Student: How can a nanobody grip a mostly helical patch where oily leucines and isoleucines lie among charged glutamates and lysines? That is the problem on the bacterial DNA polymerase III epsilon subunit.

Target: MNSEILKEIITTPMPYGKYKGTMIADLPSYYLEWFSTQGFPKGKLGMLLATTFEIKTNGLQEIIDKLKEYVSQES

Starting nanobody: QVQLVESGGGSVQAGGSLRLSCAASGSISSISWFGWFRQAPGKEREGVAALFTEFSLPYYANSVKGRFTVSLDNAKNTVYLQMNSLKPEDTALYYCAAKKNWLSRWTSAESYDYWGQGTQVTVSA

The two are predicted to dock like this:
């Protein structure tokens, strides 16, 4: 379960806005914080943004980094 | 309903090694983190090491990094804390803990759902 959403945040680009095309896992913390104050979008995009925000605010960036390492080794 | 039972504590001289064990039983498939905490007399409980189970990702407090190793034996459902180069300041009651919430901080004792009874580690000069 955890690995599925983690894979999605490193492979899903932001579909709009200042960071359109940037992978959700790579969005800056201040941008994610802005969403947290305005409310995350409904649906999948909002879930991915909120999960990424929680990962970064809880000091769990190394989980993202480790998954990126695994994915790059498999390709 | 997860039960955690620690063992392996004891007395050792500085520079020595000990390996703590934490046998987990019950509904352990839902556990996202195992953690080791310690509490010395007159001090607050502190996180020592933790393991994010999905990738076996270890985390360590700066005070133990390079000396302690956390690991999990999935076949035995047992978490280990290998403690090398022990110092008198490592003397404490060591606790095994487990939690389901994977997004909470690994150092936040209050986020852990299940706790062992503790095992004493004493390191003499």
């Amino acid at each position: 379960m955890n690995s599925e959403i983690l894979k999605e945040i490193i492979t899903t680009p932001m579909p709009y806005g200042k960071y359109k095309g940037t992978m959700i896992a790579d969005l800056p913390s201040y941008y994610l914080e802005w969403f947290s104050t305005q409310g995350f979008p409904k649906g999948k995009l909002g879930m991915l943004l909120a999960t990424t925000f929680e990962i970064k605010t809880n000091g769990l960036q190394e989980i993202i980094d480790k998954l990126k390492e695994y994915v790059s080794q498999e390709s | 309903q997860v039960q955690l039972v620690e063992s392996g504590g004891g007395s050792v001289q500085a520079g020595g090694s000990l390996r703590l064990s934490c046998a987990a039983s019950g509904s352990i498939s839902s556990i996202s983190w195992f953690g080791w905490f310690r509490q010395a007399p007159g001090k607050e409980r502190e996180g020592v090491a933790a393991l994010f189970t999905e990738f076996s990702l270890p985390y360590y407090a700066n005070s133990v990094k390079g000396r302690f190793t956390v690991s999990l034996d999935n076949a035995k459902n047992t978490v280990y804390l290998q403690m090398n180069s022990l110092k008198p300041e490592d003397t404490a009651l060591y606790y095994c803990a487990a939690k389901k919430n994977w997004l909470s901080r690994w150092t936040s004792a209050e986020s852990y759902d299940y706790w062992g009874q503790g095992t004493q580690v004493t390191v003499s000069a």

Tutor: It has to cover greasy surface without stranding charges away from water. Every structure and outcome here is computed, and none is measured. Numbering is sequential along each chain, without antibody conventions. Changes are always in the binder and start from the parent sequence, the best design so far.

Student: The start has no reliable pose, so its contacts are unknown. Does Trp102 to Val, in the CDR3 loop, bring stronger binding?

Tutor: No, predicted binding weakens. The large ring may supply useful surface, but there is no dependable structure to check.

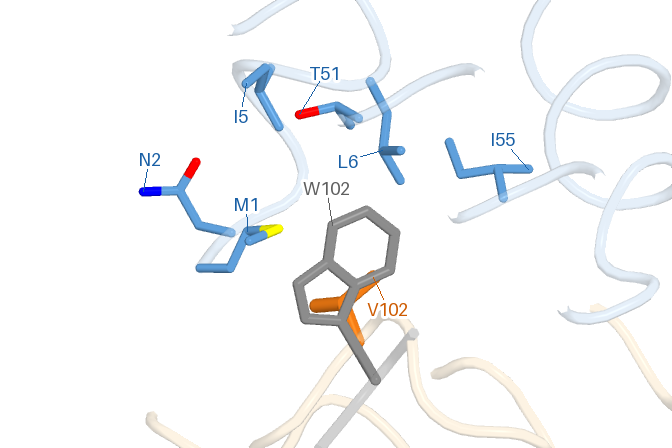
Trp102 to Val, with the old side chain gray, the new one orange, and target residues including Met1, Leu6 and Ile55 blue. Only one of the repeated predictions is pictured each time, with dashes for its possible hydrogen bonds; a bond that most other predictions lack is treated as absent in the text.

Student: Would it bind better or worse after Glu54 to Thr in CDR2, with Trp102 to Ser and Ser104 to Ile in CDR3?

Tutor: Worse, by prediction. The pose remains uncertain, and no single change can be blamed.

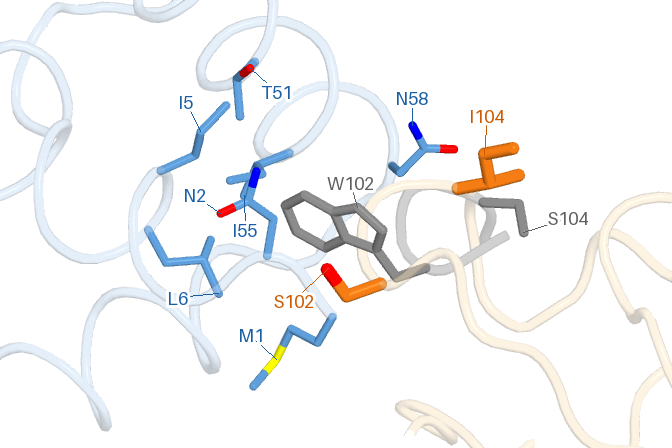
Trp102 to Ser and Ser104 to Ile, with target Leu6, Ile55 and Asn58.

Student: How does Phe52 to Leu, in CDR2, affect the bound state?

Tutor: The modelled bound state is destabilised. Leucine keeps the greasiness without the flat ring, but no contacts are available to explain the loss.

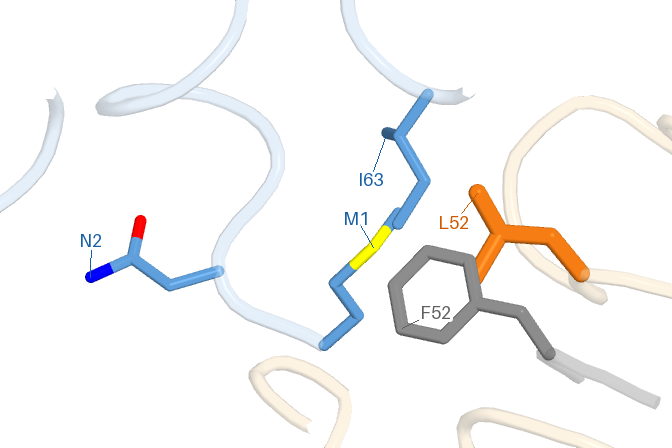
Phe52 to Leu, with target Met1, Asn2 and Ile63.

Student: Does Phe55 to Val, also in CDR2, strengthen the hold?

Tutor: Yes, predicted binding strengthens, and this becomes the parent sequence. A credible pose appears, with Val55 against target Lys66 and Tyr70. Perhaps the smaller residue helps this version of the loop settle.

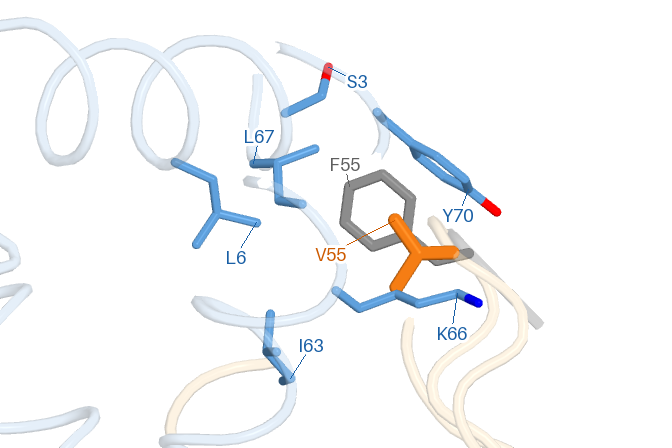
Phe55 to Val, with target Lys66 and Tyr70.

Student: Binder Glu54 now touches target Asn2 and Ser3, hydrogen bonding to that serine's side chain and backbone. What's the verdict on Glu54 to Pro?

Tutor: Unfavorable: much weaker predicted binding, and no clear pose. Proline cannot make those bonds, and presumably nothing in this sequence compensates.

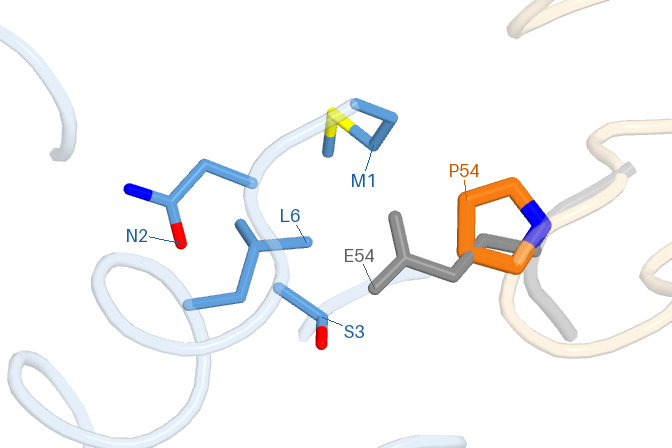
Binder Glu54 to Pro, with target Asn2 and Ser3.

Student: Arg105 in CDR3 hydrogen bonds to the target's Thr57 backbone and rests on its Asn58. Would Arg105 to Gln hurt the grip?

Tutor: Yes, it is expected to weaken binding, and the placement becomes uncertain. Shorter, neutral glutamine may be a poor substitute for arginine's reach.

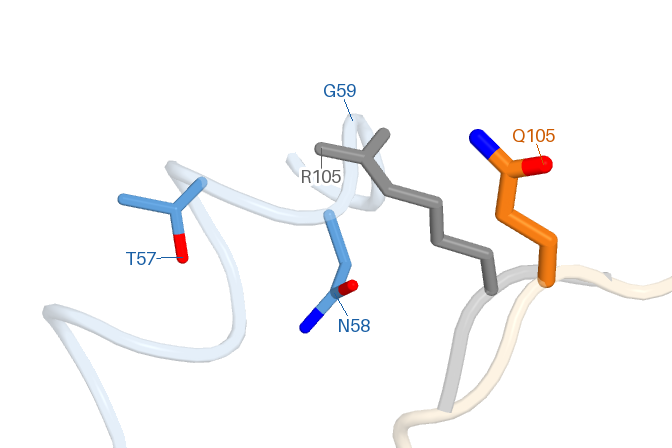
Arg105 to Gln, with target Thr57, Asn58 and Gly59.

Student: Take Glu54 to Pro, Val55 to Phe and Arg105 to Lys together, altering contacts around target Ser3, Tyr70 and Asn58 respectively. Does that bind more strongly than the parent sequence?

Tutor: No, computed binding weakens. With no trustworthy pose, the three effects can't be separated.

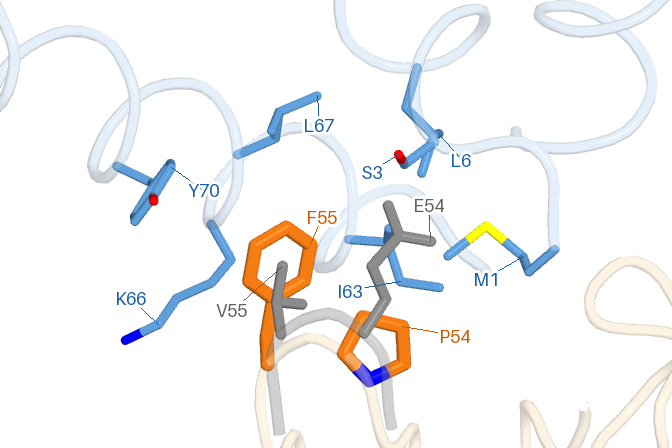
Val55 to Phe and Glu54 to Pro, with target Ser3, Lys66 and Tyr70.

Student: Better or worse after Arg105 to Tyr, replacing the partner of target Thr57 and Asn58?

Tutor: Worse, the prediction suggests, with no settled pose. A rigid ring probably cannot reproduce arginine's bond to the target backbone.

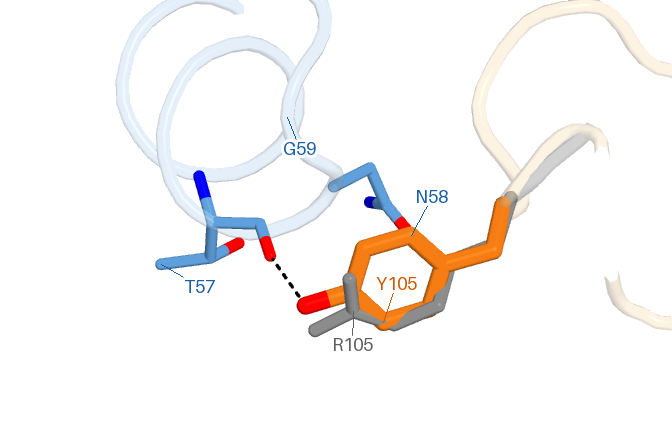
Arg105 to Tyr, with target Thr57 and Asn58.

Student: Val55 meets target Lys66 and Tyr70, and Tyr59 meets target Glu62. In CDR3, Leu103 lies against target Thr51, Glu54 and Ile55, its backbone bonding to target Asn58. What do Val55 to Ala, Tyr59 to Leu and Leu103 to Tyr do to the bound state?

Tutor: The predicted complex is greatly destabilised and loses its defined pose. Shrinking two side chains while enlarging another may spoil both loops' fit.

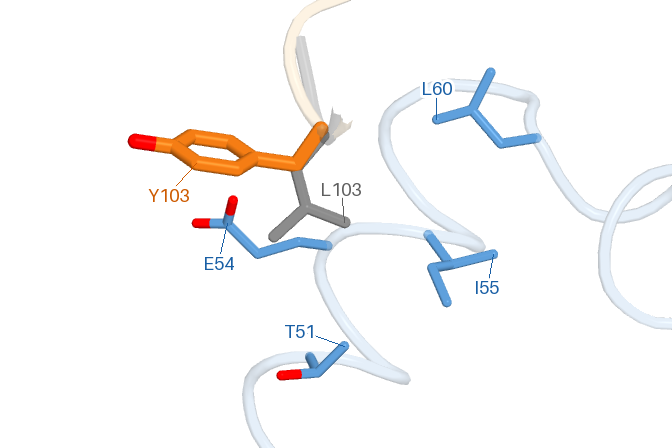
Leu103 to Tyr, overlaid on the earlier pose, with target Thr51, Glu54 and Ile55.

Student: Phe52 covers target Leu6 and Ile63, Ser104 grazes target Asn58 and Leu60, and Arg105 bonds to target Thr57. Do Phe52 to Leu, Ser104 to Thr and Arg105 to Thr strengthen the hold?

Tutor: No, modelled binding gets much weaker, with no reliable placement. Losing both ring packing and a hydrogen bond is a plausible cause.

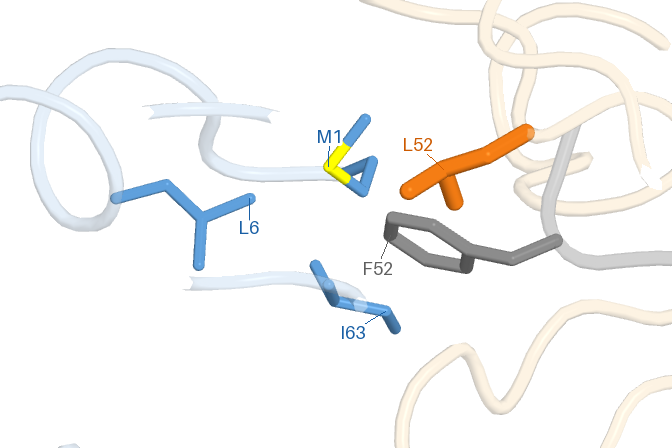
Phe52 to Leu, with target Leu6 and Ile63.

Student: Ser32 in CDR1 hydrogen bonds to target Asn2. What's the verdict on Ser32 to Trp, plus Ser104 to Lys and Arg105 to Leu beside target Asn58?

Tutor: Strongly unfavorable in the prediction, and the pose is unresolved. Two hydrogen bonding side chains are replaced, and the added bulk may crowd the interface.

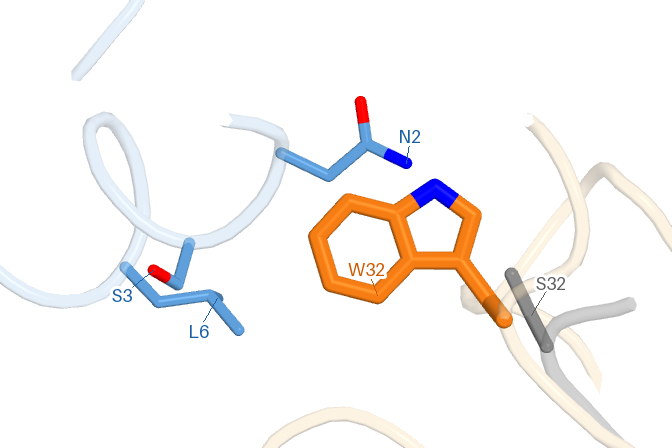
Ser32 to Trp, with target Asn2, Ser3 and Leu6.

Student: In CDR2, Glu54 bonds to target Ser3, Val55 touches target Lys66 and Tyr70, and Leu57 touches target Glu62 and Ile63. Would Glu54 to Pro, Val55 to Phe and Leu57 to Phe hurt the grip?

Tutor: No, they greatly improve predicted binding, and all three enter the parent sequence. Pro54 meets target Met1. Phe55 spreads across target Ser3, Leu6, Lys7, Leu67 and Tyr70, while Phe57 lies on target Lys66, Leu67 and Tyr70.

Elsewhere, binder Phe52 gains target Met1, and binder Tyr59 reaches target Lys66 and bonds to the target's Glu62 backbone. Binder Trp33 leaves target Leu60, and binder Trp102 and Leu103 leave target Thr51.

Pro54 and Phe55 fare poorly alongside Leu57 and Lys105, so context matters. The two rings may cooperate over the nonpolar patch, though no change is isolated.

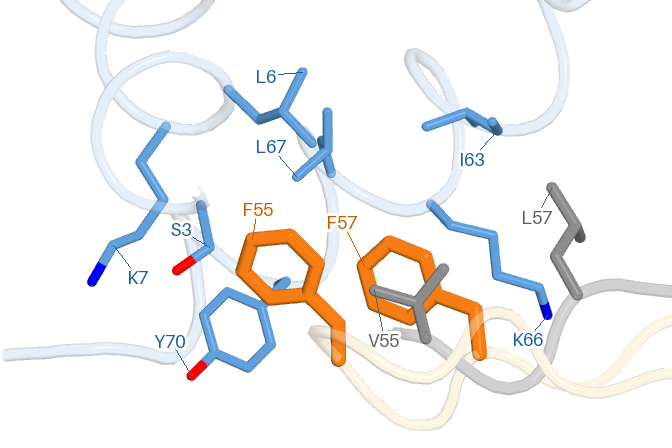
Val55 to Phe and Leu57 to Phe, with target Leu6, Lys66, Leu67 and Tyr70.

Student: Pro58 just brushes target Lys66, between Phe57 and Tyr59 with those new contacts. Do Phe57 to Leu, Pro58 to Ser and Tyr59 to Asn bring stronger binding?

Tutor: No, predicted binding falls sharply and the pose becomes doubtful. Removing two rings probably strips packing from the target helix.

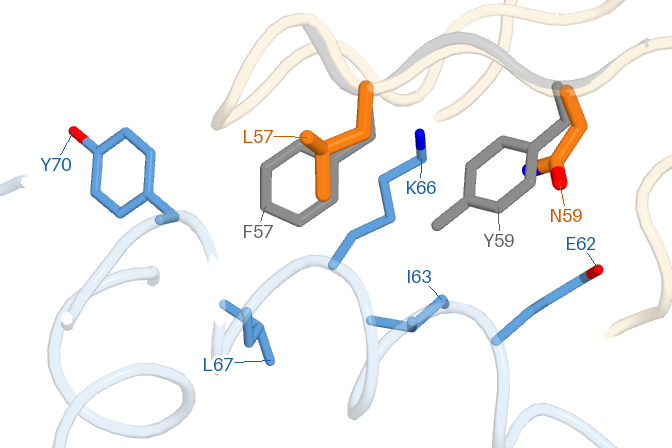
Phe57 to Leu and Tyr59 to Asn, overlaid on the earlier pose, with target Glu62, Lys66 and Tyr70.

Student: Better or worse after Tyr59 to Phe alone, given its bond to the target's Glu62 backbone?

Tutor: Neither, predicted binding is similar, and Tyr59 stays. Phenylalanine loses the bond but still rests on target Glu62 and Lys66, suggesting that the ring matters more than the hydroxyl.

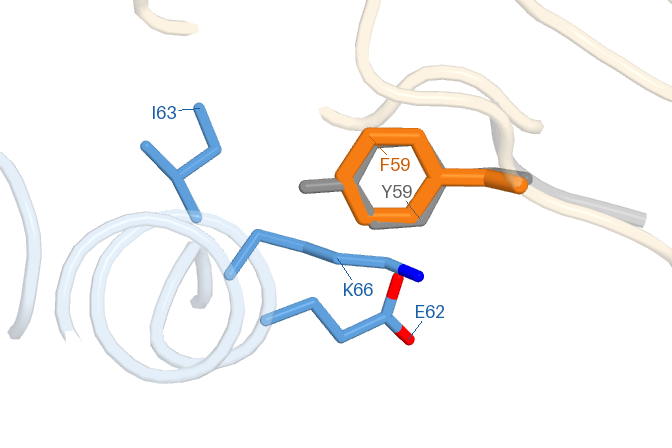
Tyr59 to Phe, with target Glu62 and Lys66.

Student: Leu103 now contacts target Glu54, Ile55 and Leu60, and Arg105 bonds to the target's Gly59 backbone. How do Leu103 to Phe and Arg105 to Gln, with Tyr59 to Leu beside target Glu62 and Lys66, affect the bound state?

Tutor: It is heavily destabilised in the model. Leu59 touches target Glu62 and Ile63 but misses Lys66. Phe103 keeps target Glu54 but loses Ile55 and Leu60. Target Asn58 gains hydrogen bonds with Gln105 and the Phe103 backbone, Pro58's backbone bonds to target Lys66, and Trp102 regains target Thr51. These additions apparently cannot repay the lost packing.

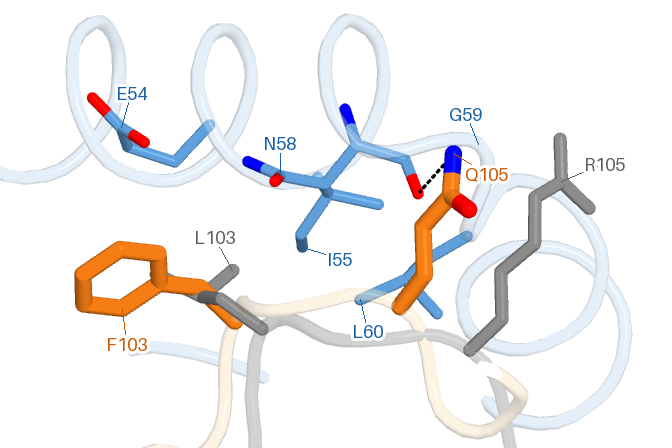
Leu103 to Phe and Arg105 to Gln, with target Glu54, Ile55, Asn58 and Leu60.

Student: Trp102 sits against target Met1, Leu6 and Ile55, Arg105 against target Gly59, and Ala109 has no lasting contact. Do Trp102 to Phe, Arg105 to Pro and Ala109 to Pro strengthen the hold?

Tutor: No, computed binding gets far weaker, without a convincing pose. The smaller ring may cover less, and the prolines may distort CDR3.

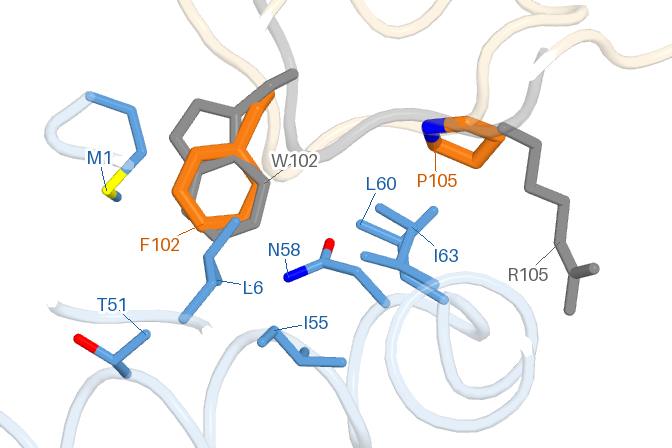
Trp102 to Phe and Arg105 to Pro, with target Met1, Leu6 and Ile55.

Student: Ser32 now lacks a steady partner, Pro58 skims target Lys66, and Arg105 bonds to target Gly59. What's the verdict on Ser32 to Thr, Pro58 to Gln and Arg105 to Lys?

Tutor: Favorable: stronger predicted binding, making this the parent sequence. Gln58's backbone hydrogen bonds to target Lys66, Lys105 touches target Gly59 without the old bond, and Thr32 has no regular contact. Replacing proline might let the backbone adjust, but the credit belongs to the set.

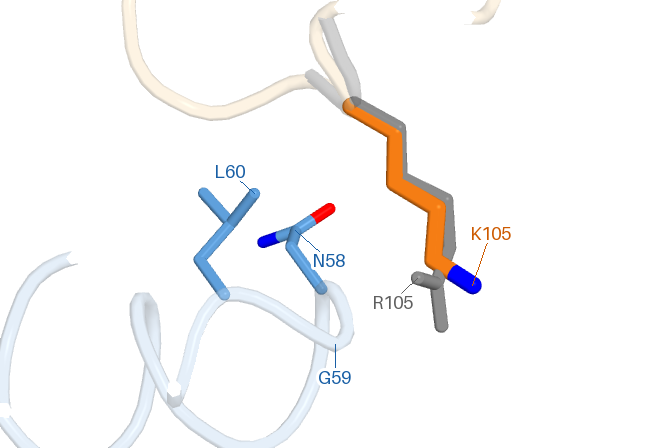
Arg105 to Lys, with target Asn58, Gly59 and Leu60.

Student: Phe52 covers target Leu6 and Ile63, Phe55 bridges the target helices around Leu6 and Leu67, and Tyr59 meets target Glu62 and Lys66. Would Phe52 to His, Phe55 to Trp and Tyr59 to His hurt the grip?

Tutor: Yes, severely, by prediction, leaving no dependable pose. Aromaticity alone seems insufficient: histidine may be too polar, or tryptophan too large.

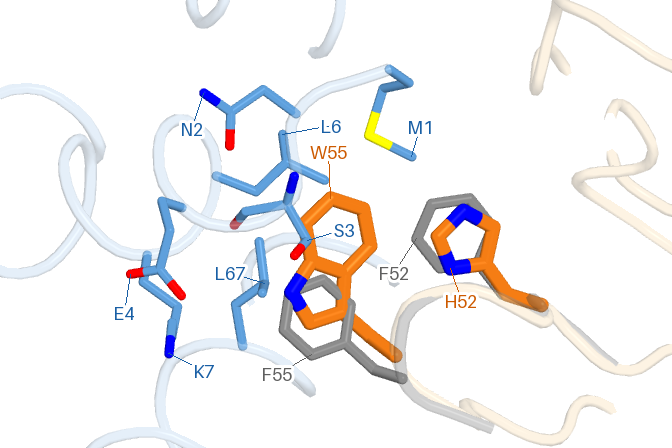
Phe55 to Trp and Phe52 to His, overlaid on the earlier pose, with target Ser3, Leu6 and Leu67.

Student: Trp33 in CDR1 shares target Ile63 with Phe52, while Leu103 meets target Glu54, Ile55 and Leu60. Do Trp33 to Tyr, Phe52 to Ile and Leu103 to Phe bring stronger binding?

Tutor: No, expected binding is much weaker and the placement unclear. The residues remain largely hydrophobic, so shape is the likely problem.

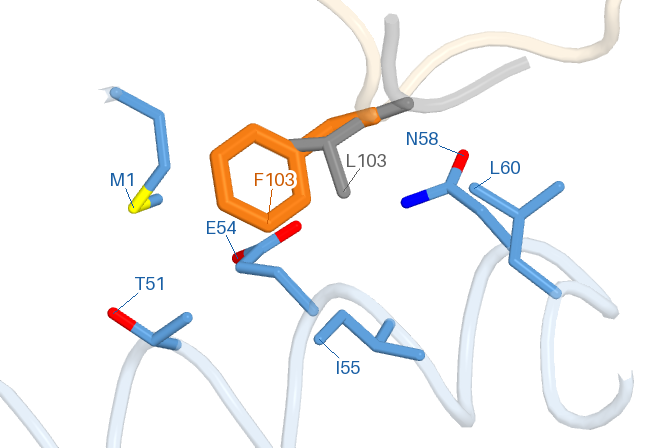
Leu103 to Phe, with target Glu54, Ile55 and Leu60.

Student: Which design is best overall?

Tutor: The one carrying Ser32 to Thr, Glu54 to Pro, Leu57 to Phe, Pro58 to Gln and Arg105 to Lys, with Phe55 restored. It is predicted to bind far better than the start, with a confidently modelled interface.

Its sequence: QVQLVESGGGSVQAGGSLRLSCAASGSISSITWFGWFRQAPGKEREGVAALFTPFSFQYYANSVKGRFTVSLDNAKNTVYLQMNSLKPEDTALYYCAAKKNWLSKWTSAESYDYWGQGTQVTVSA

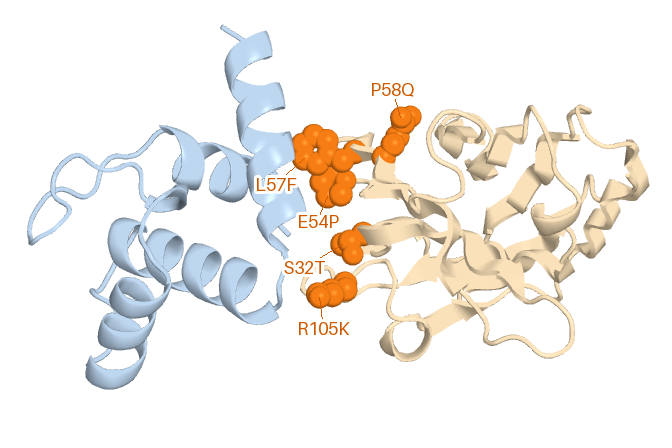
The final complex, with the target pale blue, the binder pale orange, and side chains differing from the start as orange spheres.

Student: So what does this target want from a binder?

Tutor: The predictions favor closely fitted hydrophobic cover. In CDR2, that means phenylalanines at 55 and 57 over target Leu67 and Tyr70, accompanied by Pro54, and tyrosine or phenylalanine at 59 along target Glu62 and Lys66. Binder Trp33 and Phe52 cover target Ile63, binder Trp102 spans target Met1, Leu6 and Ile55, and binder Leu103 fits against target Ile55 and Leu60. At the edge, the better designs keep arginine or lysine at binder position 105.

They disfavor shrinking the binder's rings at 52 or 102, and combinations that put a ring at 103, histidines in CDR2 or prolines in CDR3. Extra hydrogen bonds seem a poor trade for packing, and a change such as Glu54 to Pro has to be judged with its neighbours.